# Mutating a minibinder against protein-L-isoaspartate O-methyltransferase

The target was protein-L-isoaspartate O-methyltransferase from Alphaproteobacteria.

Target sequence: MDIKTDYKKARILMVENQLRPNKINDPIILNLFQNTKKEDFILDELITSSYGDLDILLDNNRGYLKNLHIAQLIQNSKILKSHKVLHIGGLTGYVSVMLSNLCKELIVIENNENLTTNLKKNIQELKINNIKIVDTDFKEGYAEYSPYDIIFIDNPVDELPNSLKDQVVHKNGIIVMIKKISNDLCKAIKIIRNNEDYTTEYLFDVFTKHELIKSKDKFVF

Starting binder: MSLEELLEDLESYIEAFNMYLERYMELYEEIMENGPDEDVLEEMEYIAEMAERYYEAIMETLEEIQ

Predicted starting complex, target first:
């Protein structure tokens, strides 16, 4: 039995068994997942987990959510090729590369040196030219290039920083994020801006220990 | 933005629009053949929204060209 031979087949099976049956219906998104080699973004010791229905832990308690959860976030963000997008926490670039293929311009914030080195390498090898990588605090966003049509946050945060709320477009600006509720329970939400009004839509539950921005530890005697 | 870049954008948006329109017609045929299905109707609503959004992007690009 040959268990290591064909990542292309594993990727096709991931789309057909994890995405399509779970209401990932956008033909552009499905084609993108089928043609993006996730294994190129995963560390060697984890590479066989690339297409499994599981989270992948990379660095600093951060990593990739399940493939279905990534696809649900992307589909619910309603990205258009005309959009300018801010991706908070680029990791090794797997999600960033997919977002860049769906939009006009992508700004990616990543501040972990090892992850950024891999991110830059992957973008260069794929000859992607619409990504700007910014090394700054995740809470700050990148106001110089704001406003964004979409802000995309695919690792859990406790609270959405106010600076990010101000960096989306005034008319139908979208923020998709994973909000931490308790120790392992998170909720994927979509926030829609209309001028000074923000409405929140629940999307789905996420059970993960990943954290984008670590909360201050409680000190207990 | 150059005229060449605007024309490339326009072509891209038209291609996306046509893909969503084609998918919408496939779903419409499924409804006509098999009757209404809640999941198919939900997908049609999403596909129609994406087609409308690309139509708007096309119109905005045409305005920028003139």
């Amino acid at each position: 039995m040959d268990i290591k031979t064909d990542y292309k087949k594993a990727r096709i099976l991931m789309v057909e068994n994890q995405l399509r049956p779970n209401k990932i219906n956008d033909p552009i998104i499905l084609n993108l997942f089928q043609n993006t080699k996730k294994e190129d973004f995963i560390l060697d010791e984890l590479i066989t987990s690339s297409y499994g229905d599981l989270d992948i832990l990379l660095d600093n308690n951060r990593g990739y959510l399940k493939n279905l959860h990534i696809a649900q976030l992307i589909q619910n963000s309603k990205i258009l090729k005309s959009h300018k997008v801010l991706h908070i926490g680029g990791l090794t670039g797997y999600v960033s590369v997919m977002l860049s293929n769906l939009c006009k311009e992508l700004i990616v914030i990543e501040n972990n040196e090892n992850l950024t080195t891999n991110l830059k390498k992957n973008i260069q090898e794929l000859k992607i030219n619409n990504i700007k990588i910014v090394d700054t605090d995740f809470k700050e966003g990148y106001a110089e290039y704001s406003p964004y049509d979409i802000i995309f946050i695919d690792n859990p945060v406790d609270e959405l920083p106010n600076s990010l709320k101000d960096q989306v477009v005034h008319k139908n600006g979208i923020i998709v994020m994973i909000k931490k509720i308790s120790n392992d329970l998170c909720k994927a939400i979509k926030i829609i801006r209309n001028n000074e009004d923000y409405t929140t839509e629940y999307l789905f539950d996420v059970f993960t220990k990943h954290e984008l921005i670590k909360s201050k530890d409680k000190f207990v005697f | 933005m150059s005229l060449e870049e605007l024309l490339e954008d326009l072509e891209s948006y038209i291609e996306a629009f046509n893909m969503y329109l084609e998918r919408y017609m496939e779903l419409y045929e499924e409804i006509m053949e098999n009757g209404p299905d809640e999941d198919v109707l939900e997908e049609m609503e999403y596909i129609a929204e994406m087609a409308e959004r690309y139509y708007e992007a096309i119109m905005e690009t045409l305005e920028e060209i003139q």

All structures and binding effects described here were predicted by computation, and none was measured experimentally.

## Y13I

The Y13I mutation was predicted to diminish binding sharply relative to the starting binder, which remained the working design. Tyr13, on the binder's first helix, had rested against the target's Lys81 and Ser82. The mutant could not be placed reliably on the target, so its contacts were unknown. A short, branched isoleucine may have been a poor substitute for the broad aromatic ring.

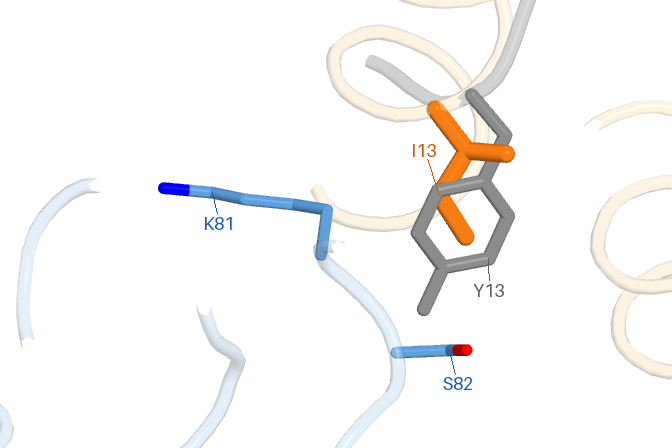
Y13I beside target Lys81 and Ser82, with the old side chain in gray, the new one in orange and target residues in blue. These views use one predicted model apiece and draw its polar contacts as dashes; the text counts only contacts that most of the models share.

## Y13R and Y46W

With Y13R and Y46W together, predicted affinity was far lower. Tyr46, on the second helix, had hydrogen-bonded to target Asp26 and lain against Asp26, Gln75 and Lys78. Tryptophan is bulkier and lacks the hydroxyl, while arginine at 13 would bring positive charge toward target Lys81. Either could have hurt, but no dependable pose emerged, and the pair was dropped.

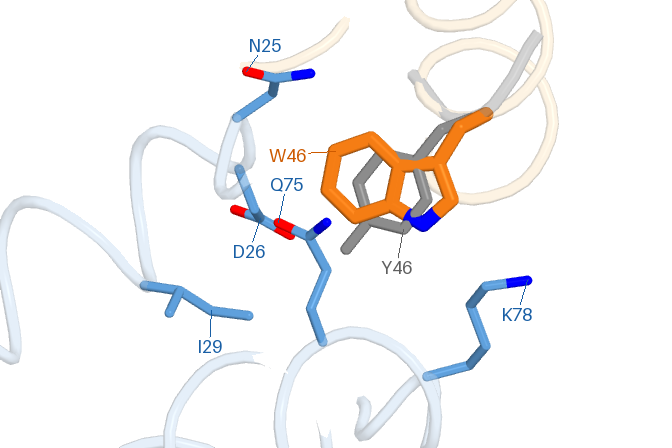
Y46W laid onto the earlier design's pose, with target Asn25, Asp26, Ile29, Gln75 and Lys78.

## Y54R

Y54R was greatly inferior by the score and was set aside. The binder's Tyr54, on the second helix, had covered target Leu80 and Lys81 and hydrogen-bonded to the Lys81 backbone. The arginine mutant's position on the target was uncertain, but a flexible cation seemed an unlikely fit beside a leucine and a lysine.

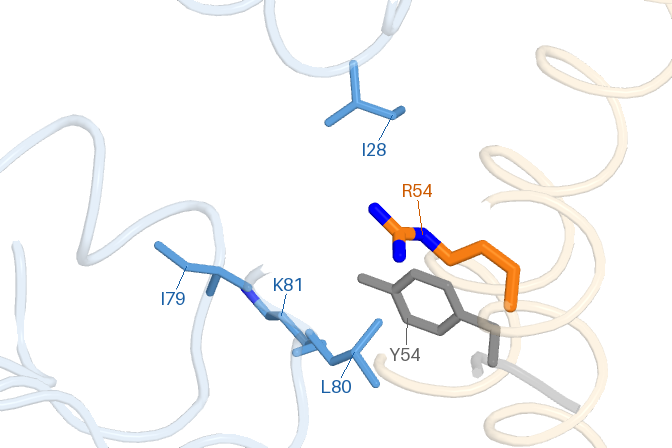
Y54R with target Ile28, Ile79, Leu80 and Lys81.

## A57E

A57E was predicted to boost binding, and this mutant became the working design. Ala57, about a turn beyond Tyr54 on the binder, had only grazed target Ser82. Glutamate reached far enough to hydrogen-bond to that serine, which probably explained the gain. Its negative charge may also have suited this lysine-rich target loop.

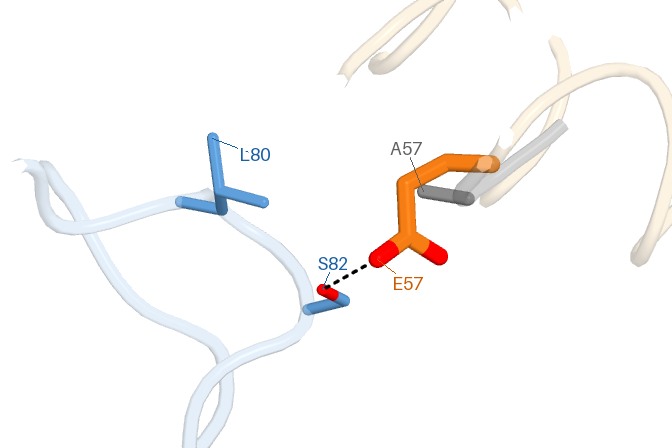
A57E with target Leu80 and Ser82.

## Y54R on the A57E background

When Y54R was made in the new working design, predicted affinity decreased steeply, and the tyrosine was kept. Arg54 still lay against target Leu80 but lost both the packing and the backbone hydrogen bond at Lys81. The binder's Glu57 picked up a bond to that backbone, yet its Tyr46 lost contact with target Lys78, and its Arg53 pressed against that like-charged lysine. Losing the ring apparently unsettled neighboring contacts too.

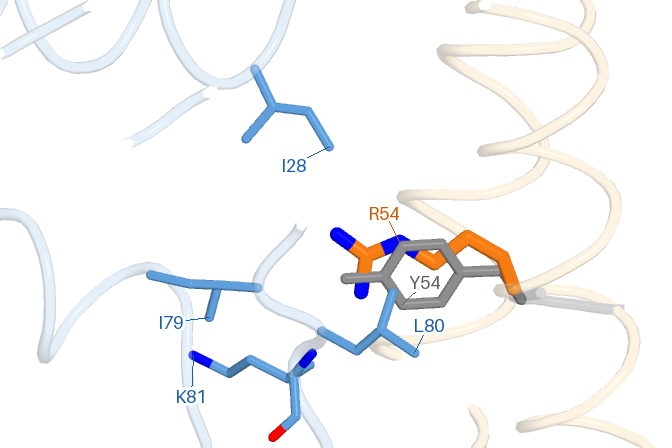
Y54R with target Ile28, Ile79, Leu80 and Lys81.

## Y13H

Predicted affinity was lower with Y13H, so the working design stood. Histidine touched target Lys81 and Ser82 just as tyrosine had, and the contacts alone did not explain the loss. Its smaller, more polar ring may have covered the same surface less well.

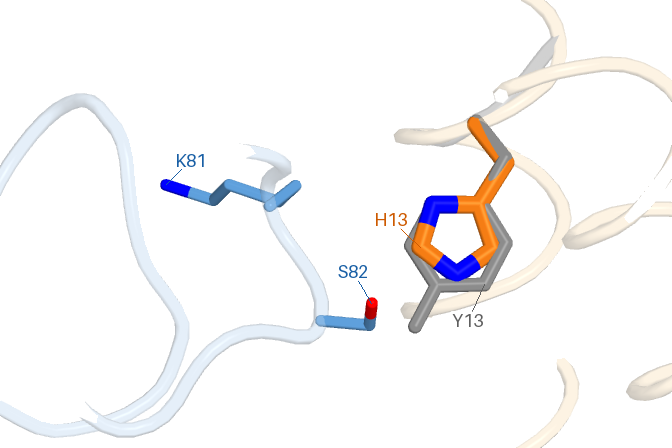
Y13H with target Lys81 and Ser82.

## E49R and E57D

Combining E49R with E57D was predicted to diminish binding greatly, and neither was kept. Glu49, on the binder's second helix, had lain along target Lys78 and formed a salt bridge with it. Arginine replaced that attraction with two positive charges close together. Since Asp57 preserved the hydrogen bond to target Ser82, the charge reversal was the likelier cause, though it was not tested alone.

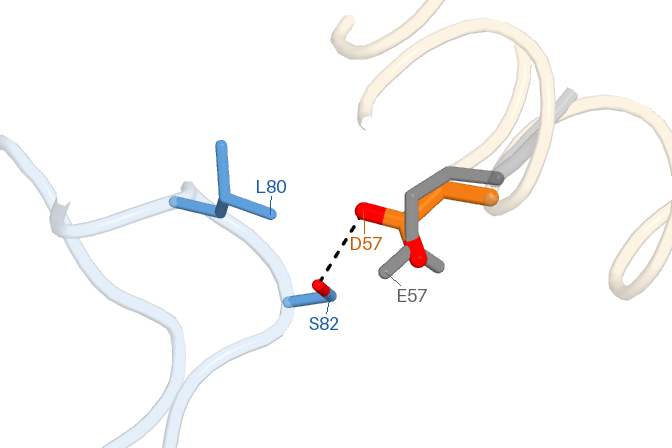
E57D with target Leu80 and Ser82.

## S12A and E49Q

S12A with E49Q left predicted affinity about the same, and the working design was retained. On the binder's first helix, Ala12 only brushed target Lys81, as serine had. Gln49 exchanged the salt bridge to target Lys78 for a hydrogen bond, and the binder's Arg53 gained contact with that lysine. A neutral polar partner therefore seemed acceptable to Lys78, at least in this combination.

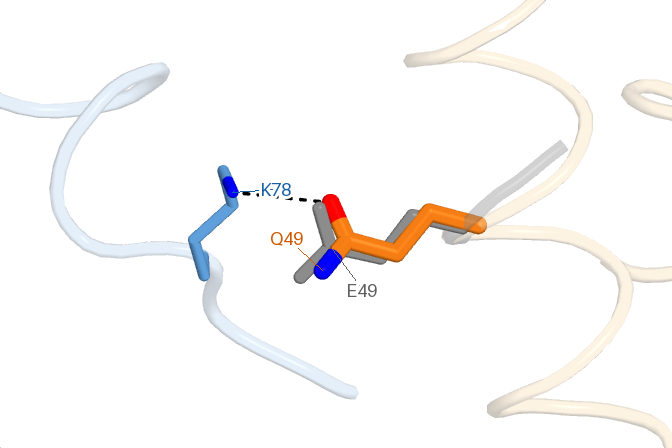
E49Q with target Lys78.

## M1Q and A16P

Predicted affinity increased with M1Q and A16P, and both entered the working design. Position 1, at the binder's N-terminus, scarcely met target Lys104 before or after, and position 16, in the first helix, stayed in marginal contact with target Ile28. These contacts did not account for the gain, and neither mutation could be credited alone. Proline usually strains a helix, so this result made a poor general rule.

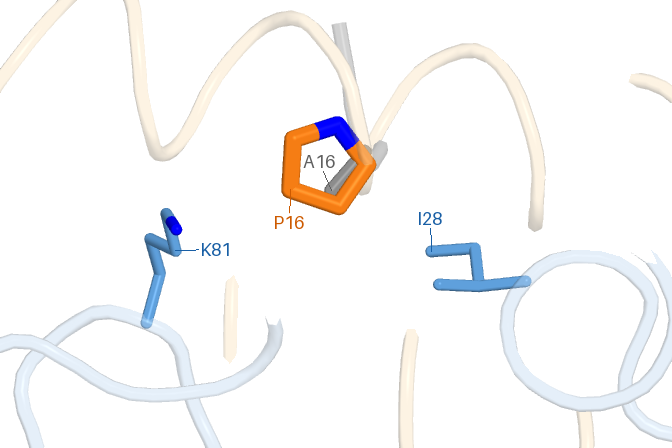
A16P with target Ile28 and Lys81.

## Y13H, Y20F, E43D and E49R

The mutant carrying Y13H, Y20F, E43D and E49R was far inferior by the score and was discarded. It yielded no trustworthy pose. Tyr20, on the first helix, had hydrogen-bonded to target Asp26 and covered Asp26, Pro27 and Ile28, and phenylalanine lacks the hydroxyl for that bond. E43D shortened a second-helix side chain that had leaned on target Asn25. With Y13H already unfavorable alone and E49R also present, the cost of Y20F or E43D could not be separated.

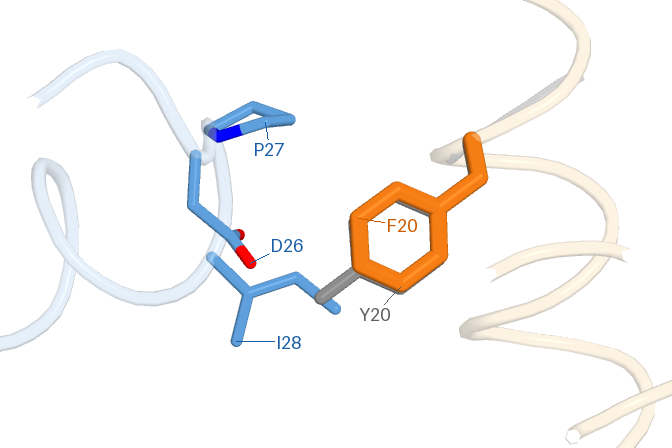
Y20F laid onto the earlier design's pose, with target Asp26, Pro27 and Ile28.

## D9Y, Y13S, E43Q and E57D

Together, D9Y, Y13S, E43Q and E57D were predicted to diminish binding, and the working design stayed unchanged. On the first helix, Tyr9 gave up aspartate's salt bridge to target Lys104 and instead met Ser82 with packing and a hydrogen bond. Little Ser13 hardly reached target Lys81 or Ser82. Gln43 stayed against target Asn25, while Asp57 held its bond to Ser82 and added contact with Leu80.

Elsewhere, target Pro27 traded the binder's Tyr20 for Met19, and the binder's Arg53 lay against target Lys78 but lost a hydrogen bond to its backbone. The new contacts may not have repaid the missing ring and salt bridge.

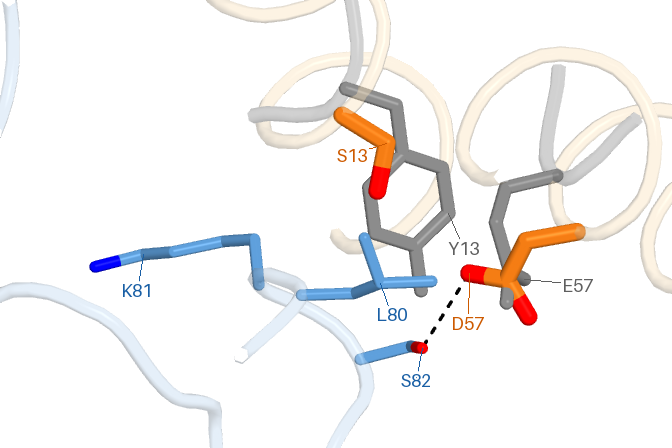
E57D and Y13S with target Leu80, Lys81 and Ser82.

## Y20R and Y54D

Predicted affinity decreased greatly with Y20R and Y54D, and both were rejected. Arg20 made a salt bridge to target Asp26 and stayed against Pro27 and Ile28. Asp54, however, barely reached target Leu80 and lost Lys81. The binder's Pro16, Met19 and Glu57 gained contacts, while its Arg53 lost the bond to the target's Lys78 backbone. Position 54 was the stronger suspect: with both charges now tried there, the tyrosine's shape seemed to be what mattered.

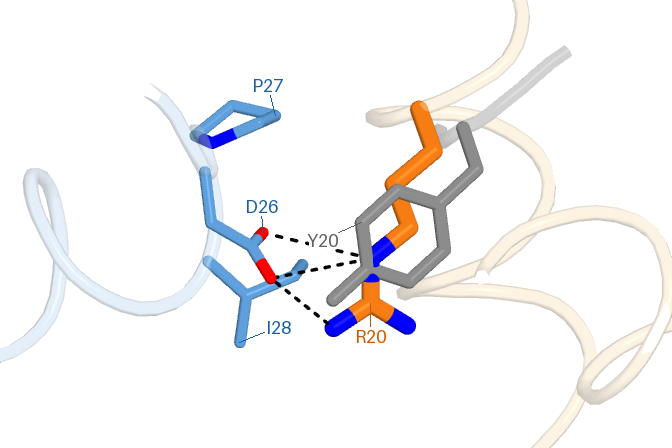
Y20R with target Asp26, Pro27 and Ile28.

## E49P

E49P was inferior by the score and was not carried forward. Proline made no lasting contact with the target, so the salt bridge to Lys78 vanished. The neighboring binder residue Met50 also let go of that lysine, although Ser12 settled against target Lys81. Unlike glutamine, proline offered Lys78 no polar side chain, and it may have distorted the second helix.

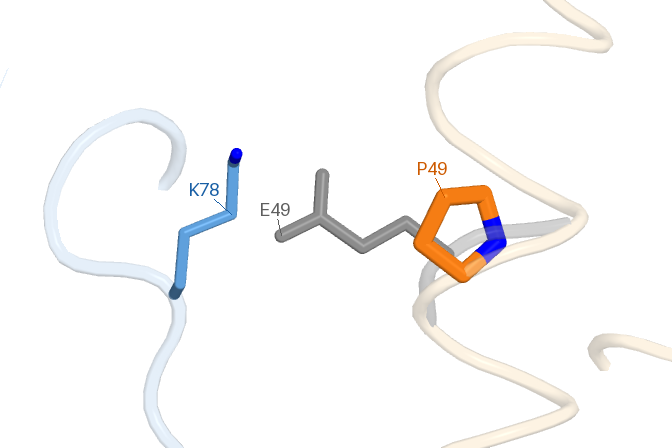
E49P with target Lys78.

## E15K

E15K made no appreciable difference to predicted affinity and was not adopted here. Neither glutamate nor lysine at this first-helix position engaged the target steadily, which probably explained why a full charge reversal was tolerated.

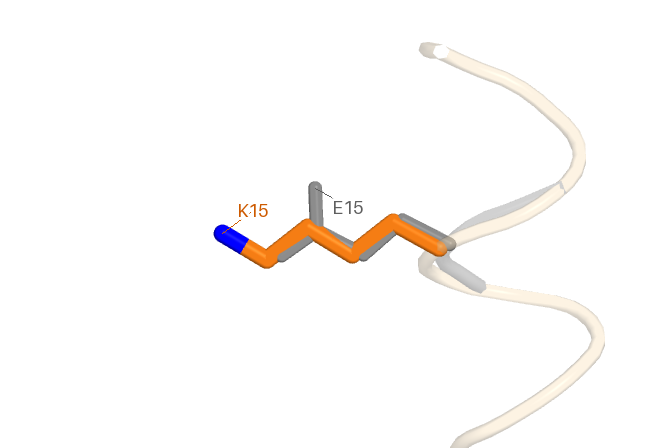
E15K, with no target residue close enough to be drawn.

## N18S and L62I

The N18S and L62I mutant was roughly equal to the working design by the score and did not replace it. Position 18, in the binder's first helix, and position 62, late in its second, had no stable target contacts before or after these conservative swaps.

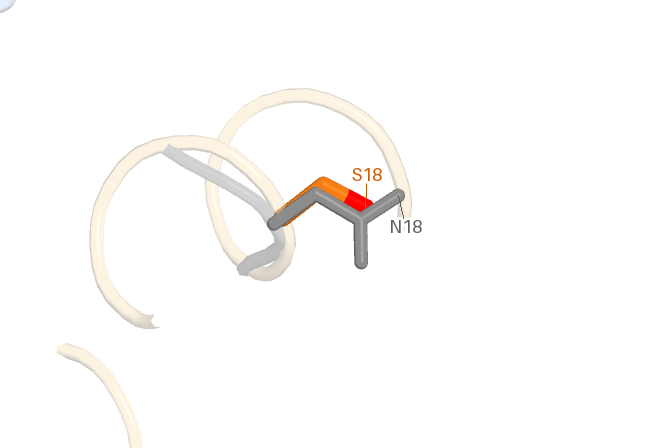
N18S, with no target residue near enough to be shown.

## E8K

Predicted affinity was essentially unchanged by E8K, so Glu8 stayed. This first-helix position made no persistent target contact with either charge. Its neighbor Asp9 paired with target Lys104, a reminder that adjacent helical residues point in different directions.

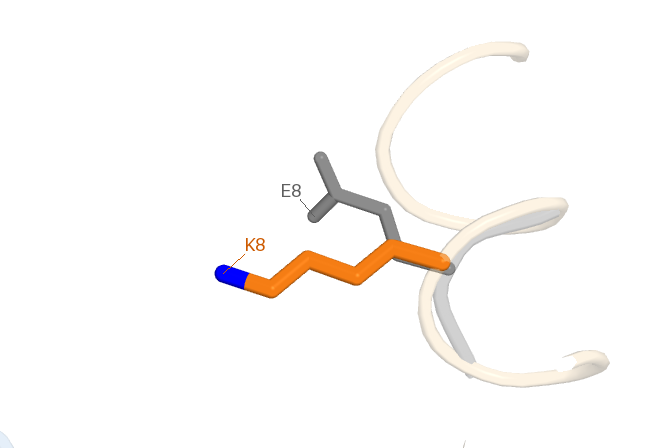
E8K, with no target residue within drawing range.

## S12N, E15K, N18S and M19I

With S12N, E15K, N18S and M19I, predicted affinity was higher, and the working design took all four first-helix mutations. Asn12 lay against target Lys81, which serine had only skimmed. Ile19 covered target Pro27 and Ile28, a nonpolar patch suited to its branched hydrocarbon, where Met19 had by then been contacting only Ile28. Lys15 and Ser18 stayed clear of the target and had appeared in neutral mutants earlier. Positions 12 and 19 were thus the probable contributors, though neither was isolated.

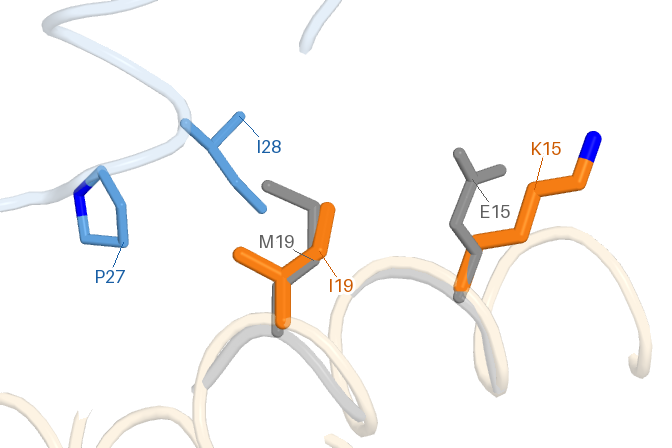
M19I and E15K with target Pro27 and Ile28.

## E42D

E42D left predicted affinity about level and was not retained. Glu42, on the second helix, had formed a salt bridge with target Lys23, whereas the shorter aspartate held no steady contact. That bridge seemed dispensable, perhaps because the binder's Asp39 also paired with Lys23.

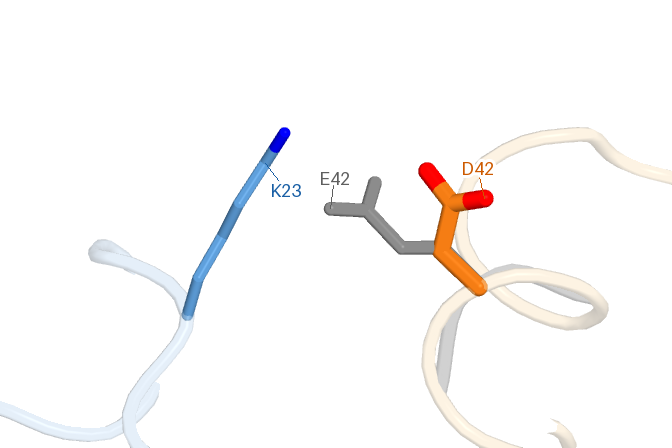
E42D with target Lys23.

## The resulting design

The best design carried M1Q, S12N, E15K, A16P, N18S, M19I and A57E. Its predicted affinity was far higher than the starting binder's, and its interface was modelled with confidence.

Final binder: QSLEELLEDLENYIKPFSIYLERYMELYEEIMENGPDEDVLEEMEYIAEMAERYYEEIMETLEEIQ

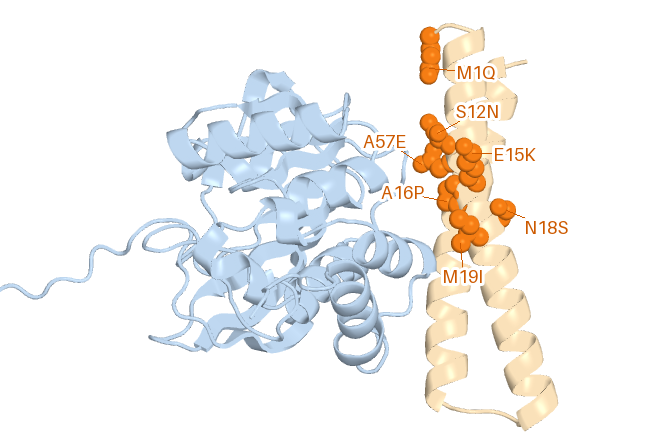
The whole final complex, with the target in pale blue, the binder in pale orange and side chains that differ from the start as orange spheres.

## What this target wants from a binder

The predictions favored tyrosines at binder positions 13 and 54, lying against the target's Leu80–Ser82 loop, with Tyr54 also hydrogen-bonding to the Lys81 backbone. Every mutant that replaced either one fared worse. Tyr20 and Tyr46 both hydrogen-bonded to target Asp26 and looked worth keeping, although they were changed only alongside other mutations.

Around these rings, the predictions favored glutamate at 57 to reach target Ser82, and glutamate or perhaps glutamine at 49 to meet target Lys78. Nonpolar Ile19 over target Pro27 and Ile28, and Asn12 against target Lys81, were favored as part of a group. The binder's Asp9 and Asp39 supplied negative charge to target Lys104 and Lys23, while its Met50 and Arg53 lined target Lys78 and Leu80.

The changes to avoid, by these predictions, were smaller or charged replacements at 13 and 54, proline at 49, and probably positive charge at 49 facing Lys78. Binder positions 8, 15, 18 and 62 tolerated the substitutions tried, as did position 42 despite losing its salt bridge.